Target, a zinc ABC transporter substrate-binding protein from Halorubrum sp. BOL3-1 (possibly a single domain): MDGENAEVYADNAAAYRDQLEELDSEIQSVADDASKNTLFVAGHDAFQYLEDRYGLRVESLTGLSPDDQPTPRDIERAQDIIDEHGLAHVCADPLESQTAAEQLVEETDATGMLPLTAIPGQTGEWADNDWGYIEIMENINLDTLETALNA

Starting design, a 94-residue minibinder: GSGSGSGSGSVSEYANDPAFKEIMRLIKEAAYSKDPKELAREAAELLKENYEDPEVLALLIAMELDKPKNPEDFPHFEFFFFMLDMIFELEESQ

Co-folded model of the target and the binder:
């Protein structure tokens, strides 16, 4: 009889543990090696873990939602954050509206947008690639961290 | 014979266990928490108290939730760190 199910489950669990540990190590390495330690997010700051686990700083504008048009005061506050930390990018969640981020890039010295997602779901493209949590973290968030923190 | 009992290694065989239901409730609650460490510790204690291979079960739960069937059940960003915290708590019992 096939009693090897317990061994298969343990093997699968060990492989997944390796994936989690590799992702954790990759994020830590990016944070440790980066020339900057601060990200600017146009939208909800859902990234407390970056601060708590990896010592990064995430700035956002209190009261600005991703679908808002930023006010002149919002633009001034964003520019101050960009100047204070030497930032090149505005981060935005592809699963939310891009309105605020697009306007902030247009109106500040930021040179571009980068995706940073709190993973409240997936886009059609991520679903088409059969991406789960680890793939989204590796292919979206990790790449953005490396780029934004070294730009 | 054609006994149709499918022995699956998925977490579905635990679905009606009260301890498992409470662990899953804690995981769901952590999705809305900005400080999931207390929830992770509580879940780890339930795993240790009720299951012979708690780390294996924790990892099987994580694998199941990594690609949920319903997009609305996709765990929030904190899920990754809840699972790491929970697994770390399980290892401290060495």

The site spans a helical face of the target from Tyr9 to Asp24, a patch around Tyr49, and the stretch from Asp130 to Glu135. The binder meets it mainly with helices 4 and 5 and the loop between them. Every structure and binding effect here is computed, not measured. Each step mutates the incumbent, the best binder so far, and its mutations carry forward only if the variant takes over.

Step 1 makes Glu55Arg, Leu84Phe and Glu91Asp, and predicted binding falls far below the incumbent's. On helix 4, Glu55 forms a salt bridge with target Arg17, while Arg55 finds no steady partner. On helix 5, Asp91 still pairs with that arginine, and Phe84 extends its packing from target Asp24 to Leu20 and Arg53. The charge reversal is a plausible cause, though it is not tested alone.

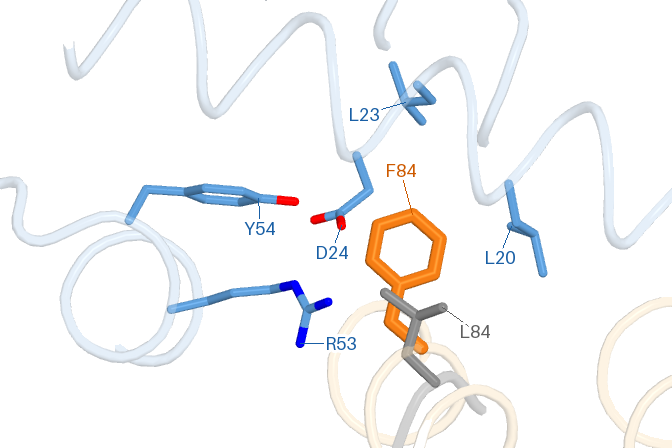
Leu84Phe, with the old side chain gray, the new one orange, and target residues including Leu20, Asp24 and Arg53 blue. The close-ups each come from a single predicted structure, whose polar contacts are dashed; only those that persist from model to model count as bonds in the text.

Step 2 pairs Phe80Ile with Phe81Met, and the computed effect is about neutral. Ile80 keeps target Tyr133 but loses Leu20, Leu23 and Asp24. Met81 keeps target Tyr49 and trades Arg53 and Tyr54 for Leu20. The pose shifts, and new contacts elsewhere may offset the lost rings. The incumbent stays.

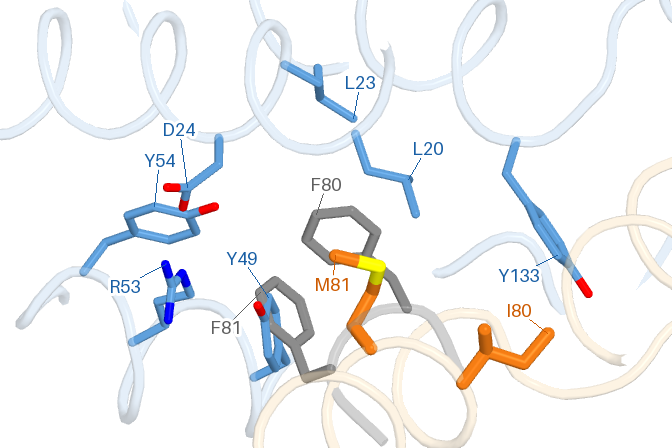
Phe80Ile and Phe81Met with target Leu20, Tyr49 and Tyr133.

In step 3, Asp66Ser with Glu78Asp is predicted to reduce affinity. Ser66, at the end of helix 4, keeps a hydrogen bond to target Tyr16 but lacks aspartate's side-chain bonds to the backbone of Tyr133 and Ile134. Asp78 rests against target Tyr49, which the glutamate only grazes. The missing hydrogen bonds may outweigh that gain.

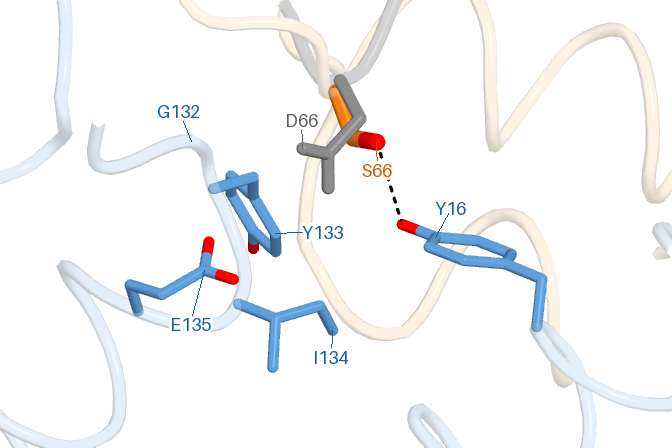
Asp66Ser with target Tyr16, Tyr133 and Ile134.

Step 4, Ser8Gln with Asp66Thr, badly underperforms the incumbent in modelled binding. Binder loop position 8 only brushes target Tyr9 either way. Thr66 bonds to target Tyr16 but loses the backbone bonds, and the pose shifts. A hydroxyl seems a poor substitute for this carboxylate.

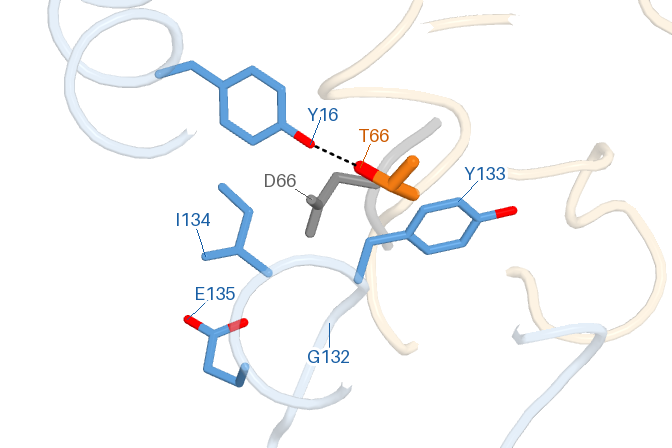
Asp66Thr with target Tyr16, Gly132 and Tyr133.

Step 5 combines Phe81Met, Phe82Tyr and Ser93Asn, with a favorable predicted effect. On helix 5, Phe82 has no lasting contact, but Tyr82 lies against target Gln48, Tyr49 and Asp52, hydrogen-bonding to Asp52 and the backbone of the other two. In the shifted pose, Met81 touches target Leu20, Tyr49 and Tyr133, and binder Lys37 pairs with target Asp52. Position 93 stays off the interface. The added hydroxyl is an attractive explanation, but it is not isolated. All three mutations carry forward.

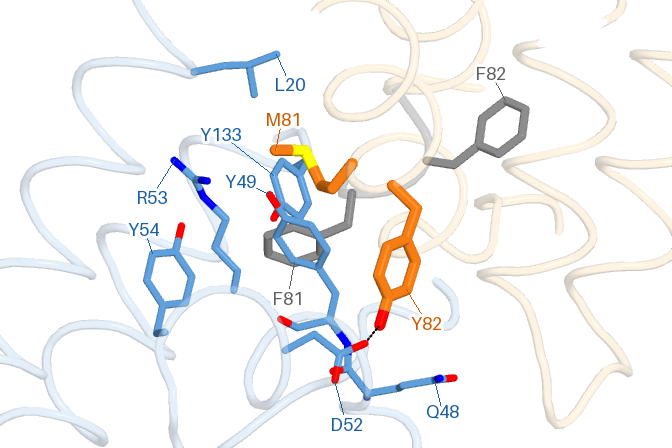
Phe81Met and Phe82Tyr with target Leu20, Gln48, Tyr49 and Asp52.

In step 6, Gly9Val with Glu92Lys is expected to weaken binding. Val9 loses glycine's glancing contact with target Tyr9, and binder position 92 has no steady partner before or after. The pose moves, but the local contacts do not explain the loss.

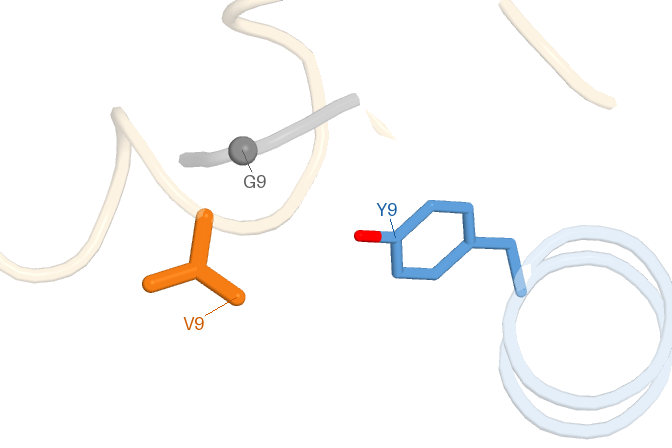
Gly9Val with target Tyr9.

Step 7, Glu55Ser with Phe88Asp, trails the incumbent in predicted binding. Both positions face target Arg17: Ser55 gives up a salt bridge, while Asp88 makes one in place of the ring's packing. The relocated charge pair apparently does not repay the lost packing.

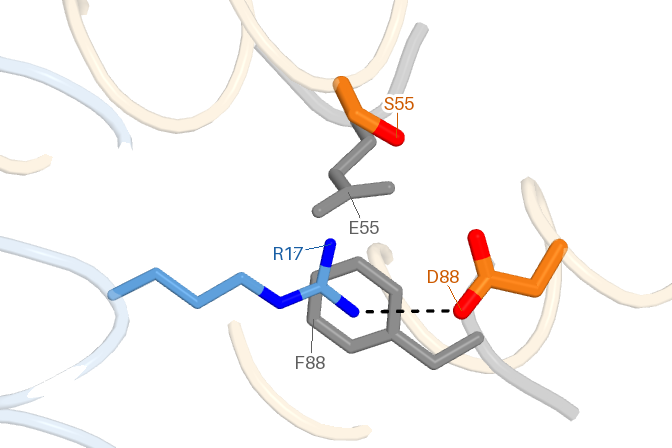
Glu55Ser and Phe88Asp with target Arg17.

Step 8 makes Asp66Phe, Tyr82Val and Glu91His, and the computed effect is strongly unfavorable. The variant cannot be placed reliably, so its contacts are unknown. Binder Glu91 has no steady contact to lose, which suggests that removing the hydrogen-bonding groups at 66 and 82 is responsible.

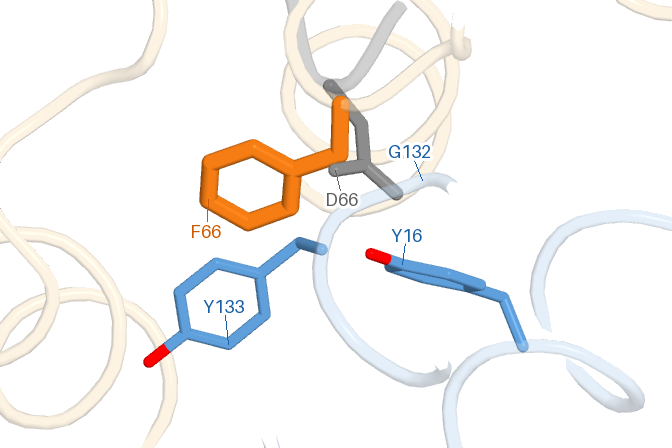
Asp66Phe with target Tyr16, Gly132 and Tyr133.

In step 9, Asp66Leu with Phe88Trp is predicted to reduce affinity sharply. Trp88 leans on target Arg17 as phenylalanine does. Leu66 meets target Tyr133 through packing and a main-chain bond, but its side chain cannot hydrogen-bond. Leucine resembles aspartate in shape, so the lost polarity is the likelier cause.

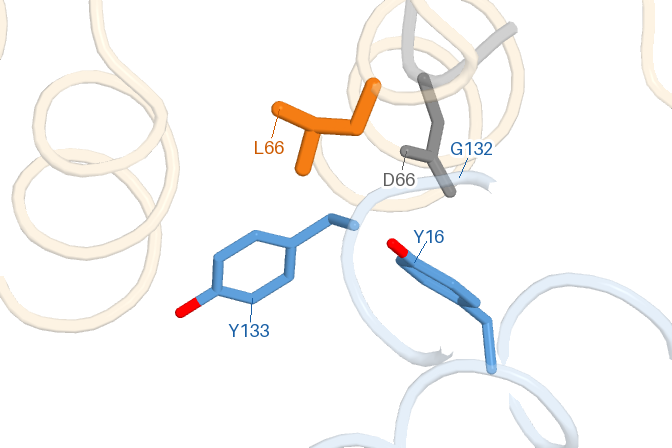
Asp66Leu with target Tyr16, Gly132 and Tyr133.

Step 10, Ser10Val with Leu65Asn, outperforms the incumbent in modelled binding. On helix 1, Val10 sits against target Tyr9 as serine does, offering the ring more nonpolar surface. Binder Glu13 gains a hydrogen bond to the same tyrosine, while binder Glu55 loses its salt bridge. Position 65 makes no steady contact either way, though an indirect effect is possible. Both mutations are kept.

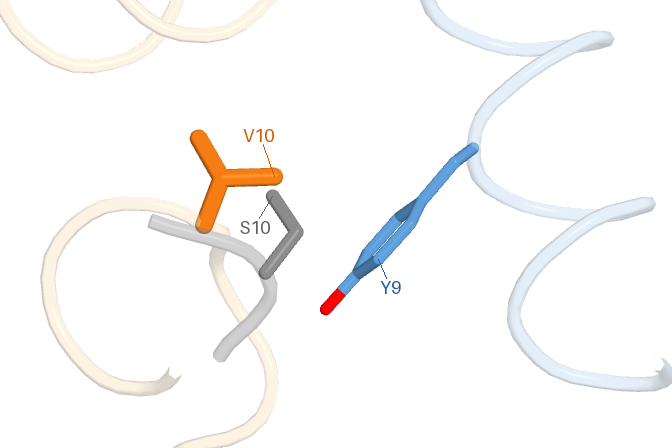
Ser10Val with target Tyr9.

Step 11 brings Val56Ile, Leu59Asp and Tyr82Met, with a strongly unfavorable predicted effect. No trustworthy pose emerges. In the incumbent, Val56 touches target Tyr9 and Leu59 covers target Ala13 and Arg17. Putting a charge into that packing could be costly, as could losing the hydrogen bonds of binder Tyr82.

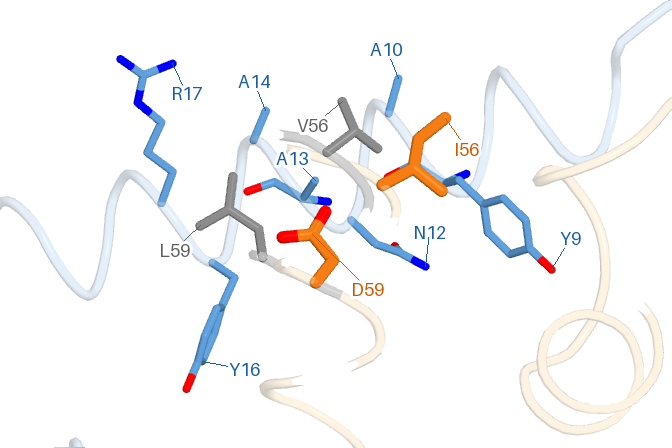
Val56Ile and Leu59Asp, laid onto the earlier design's pose, with target Tyr9, Ala13 and Arg17.

In step 12, Ala62Gly with Glu78Ile is predicted to lower affinity. Glu78 hydrogen-bonds to the backbone of target Gln48 and Tyr49, whereas Ile78 only skims that patch. Position 62 hardly reaches target Tyr16 in either form, but glycine may loosen helix 4. Either mutation could contribute.

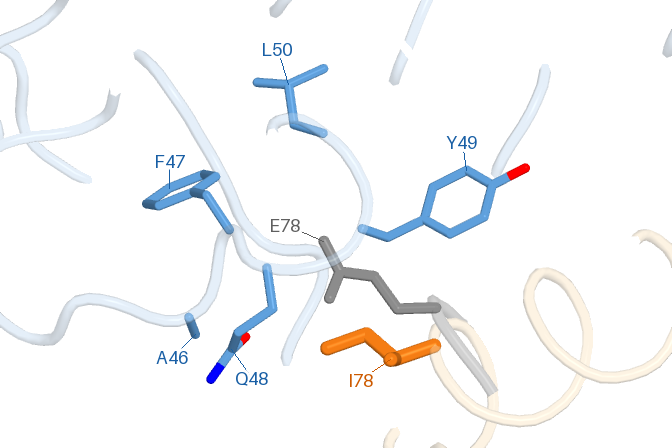
Glu78Ile with target Phe47, Gln48 and Tyr49.

Step 13, Met81Pro with Tyr82Arg, roughly matches the incumbent in computed binding. Pro81 holds target Tyr49 and Tyr133 but releases Leu20. Arg82 stays against target Tyr49 and forms a salt bridge with Asp52, which may compensate for the tyrosine's hydrogen bonds. Neither mutation is kept.

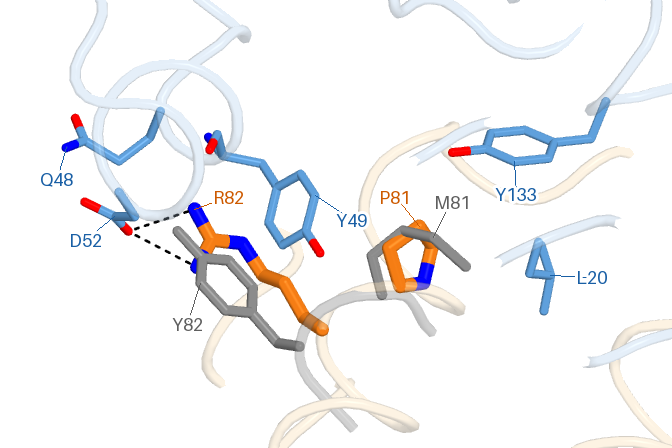
Met81Pro and Tyr82Arg with target Tyr49, Asp52 and Tyr133.

Step 14 makes Ala31Lys and Leu46Ile, and the predicted effect is favorable. These positions, on helices 2 and 3, have no steady target contact before or after. Binder Phe74 gains packing against target Gly132 and Tyr133, so the effect may be indirect, but the contacts leave the cause open. This variant becomes the incumbent.

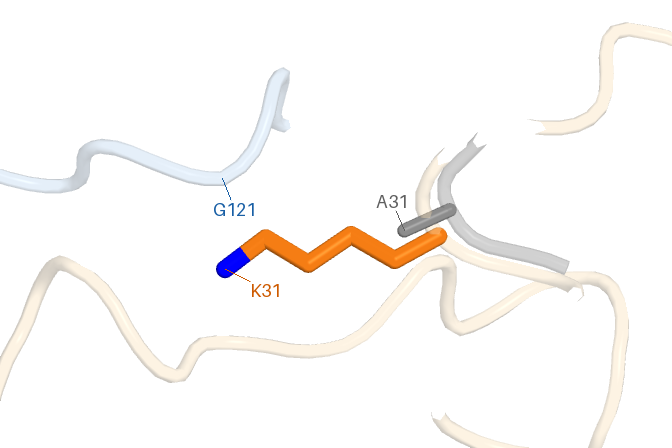
Ala31Lys with target Gly121.

In step 15, Lys67Ala with Tyr82Val is expected to reduce affinity. In the loop after helix 4, Lys67 bonds to the backbone of target Asp130 and pairs with Glu135, and alanine does neither. Val82 retains only packing against target Tyr49. Both mutations remove polar contacts, and their shares of the loss cannot be separated.

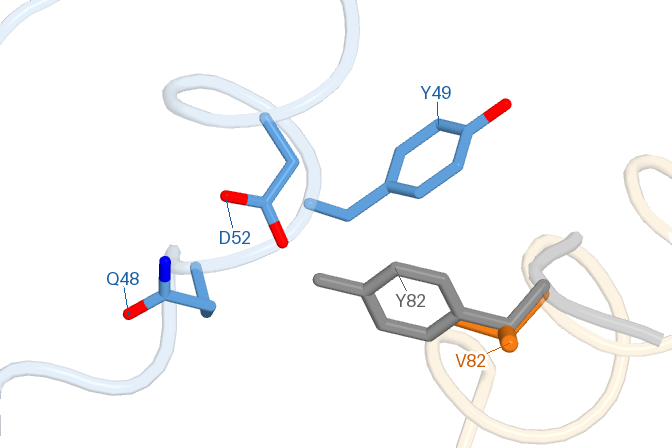
Tyr82Val with target Gln48, Tyr49 and Asp52.

Step 16, Leu60Met with Asp85Asn, runs about level with the incumbent in predicted binding. Met60 covers target Tyr9, Asn12 and Ala13, just as leucine does. Asn85 keeps the hydrogen bond to target Tyr49 but drops the salt bridge with Arg53, which seems dispensable in this combination. The incumbent stands.

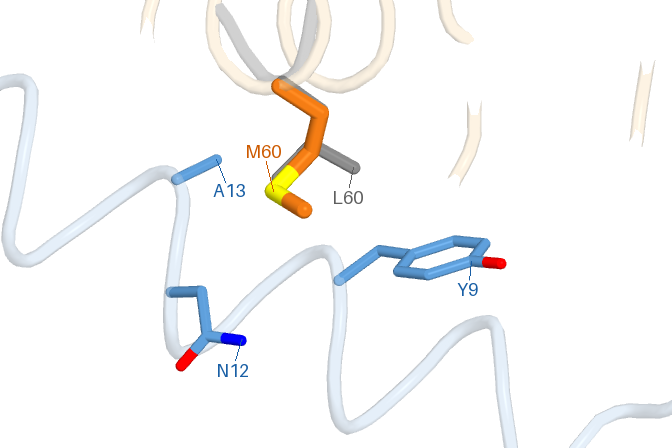
Leu60Met with target Tyr9, Asn12 and Ala13.

Step 17 pairs Leu60Phe with Phe77Gly, and the computed effect is strongly unfavorable. Phe60 keeps target Tyr9 and Ala13 but loses Asn12. Gly77 scarcely meets target Tyr133, where the ring had packed. Lost aromatic contact and a more flexible helix 5 are plausible causes, as is a poorer fit at 60.

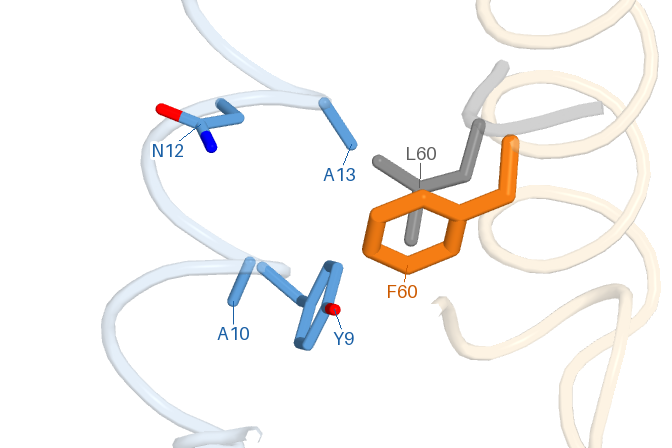
Leu60Phe with target Tyr9, Asn12 and Ala13.

The best design comes from step 14 and is predicted to bind far better than the start, with a confidently modelled interface. It carries Ser10Val, Ala31Lys, Leu46Ile, Leu65Asn, Phe81Met, Phe82Tyr and Ser93Asn.

Final sequence: GSGSGSGSGVVSEYANDPAFKEIMRLIKEAKYSKDPKELAREAAEILKENYEDPEVLALLIAMENDKPKNPEDFPHFEFFMYMLDMIFELEENQ

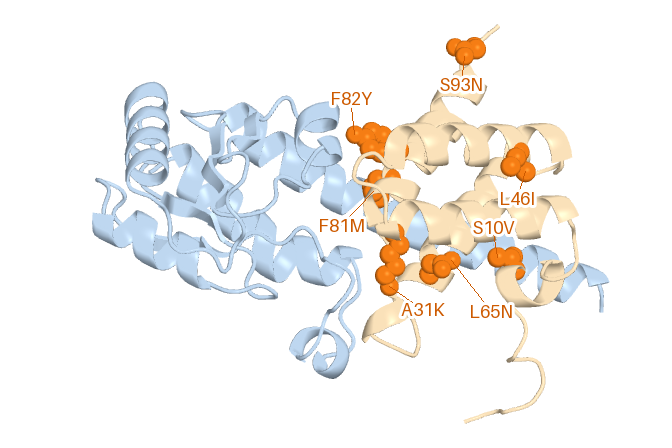
The final complex, with the target pale blue, the binder pale orange, and side chains that differ from the start as orange spheres.

Since every step changes several residues, the preferences at single positions are inferences. The predictions favor polar anchors around a nonpolar center. Binder Asp66 supplies a carboxylate for target Tyr16 and the Tyr133 backbone, with binder Lys67 reaching target Asp130 and Glu135. Binder Glu78 bonds to the target backbone at Tyr49. Position 82 suits a long side chain that can engage target Asp52: tyrosine, or arginine when accompanied by Pro81.

For packing, the predictions favor aliphatic side chains at binder positions 10, 59 and 60 along the target helix from Tyr9 to Arg17, with leucine or methionine at 60. They also favor keeping binder Phe74, Phe77 and Met81 around target Tyr133, although 81 tolerates change, and Phe88 against target Arg17. They disfavor variants that replace Asp66, strip the polar groups from 67, 78 or 82, exchange Glu55 for arginine or serine, put aspartate at 59 or 88, or introduce glycine into the interface helices.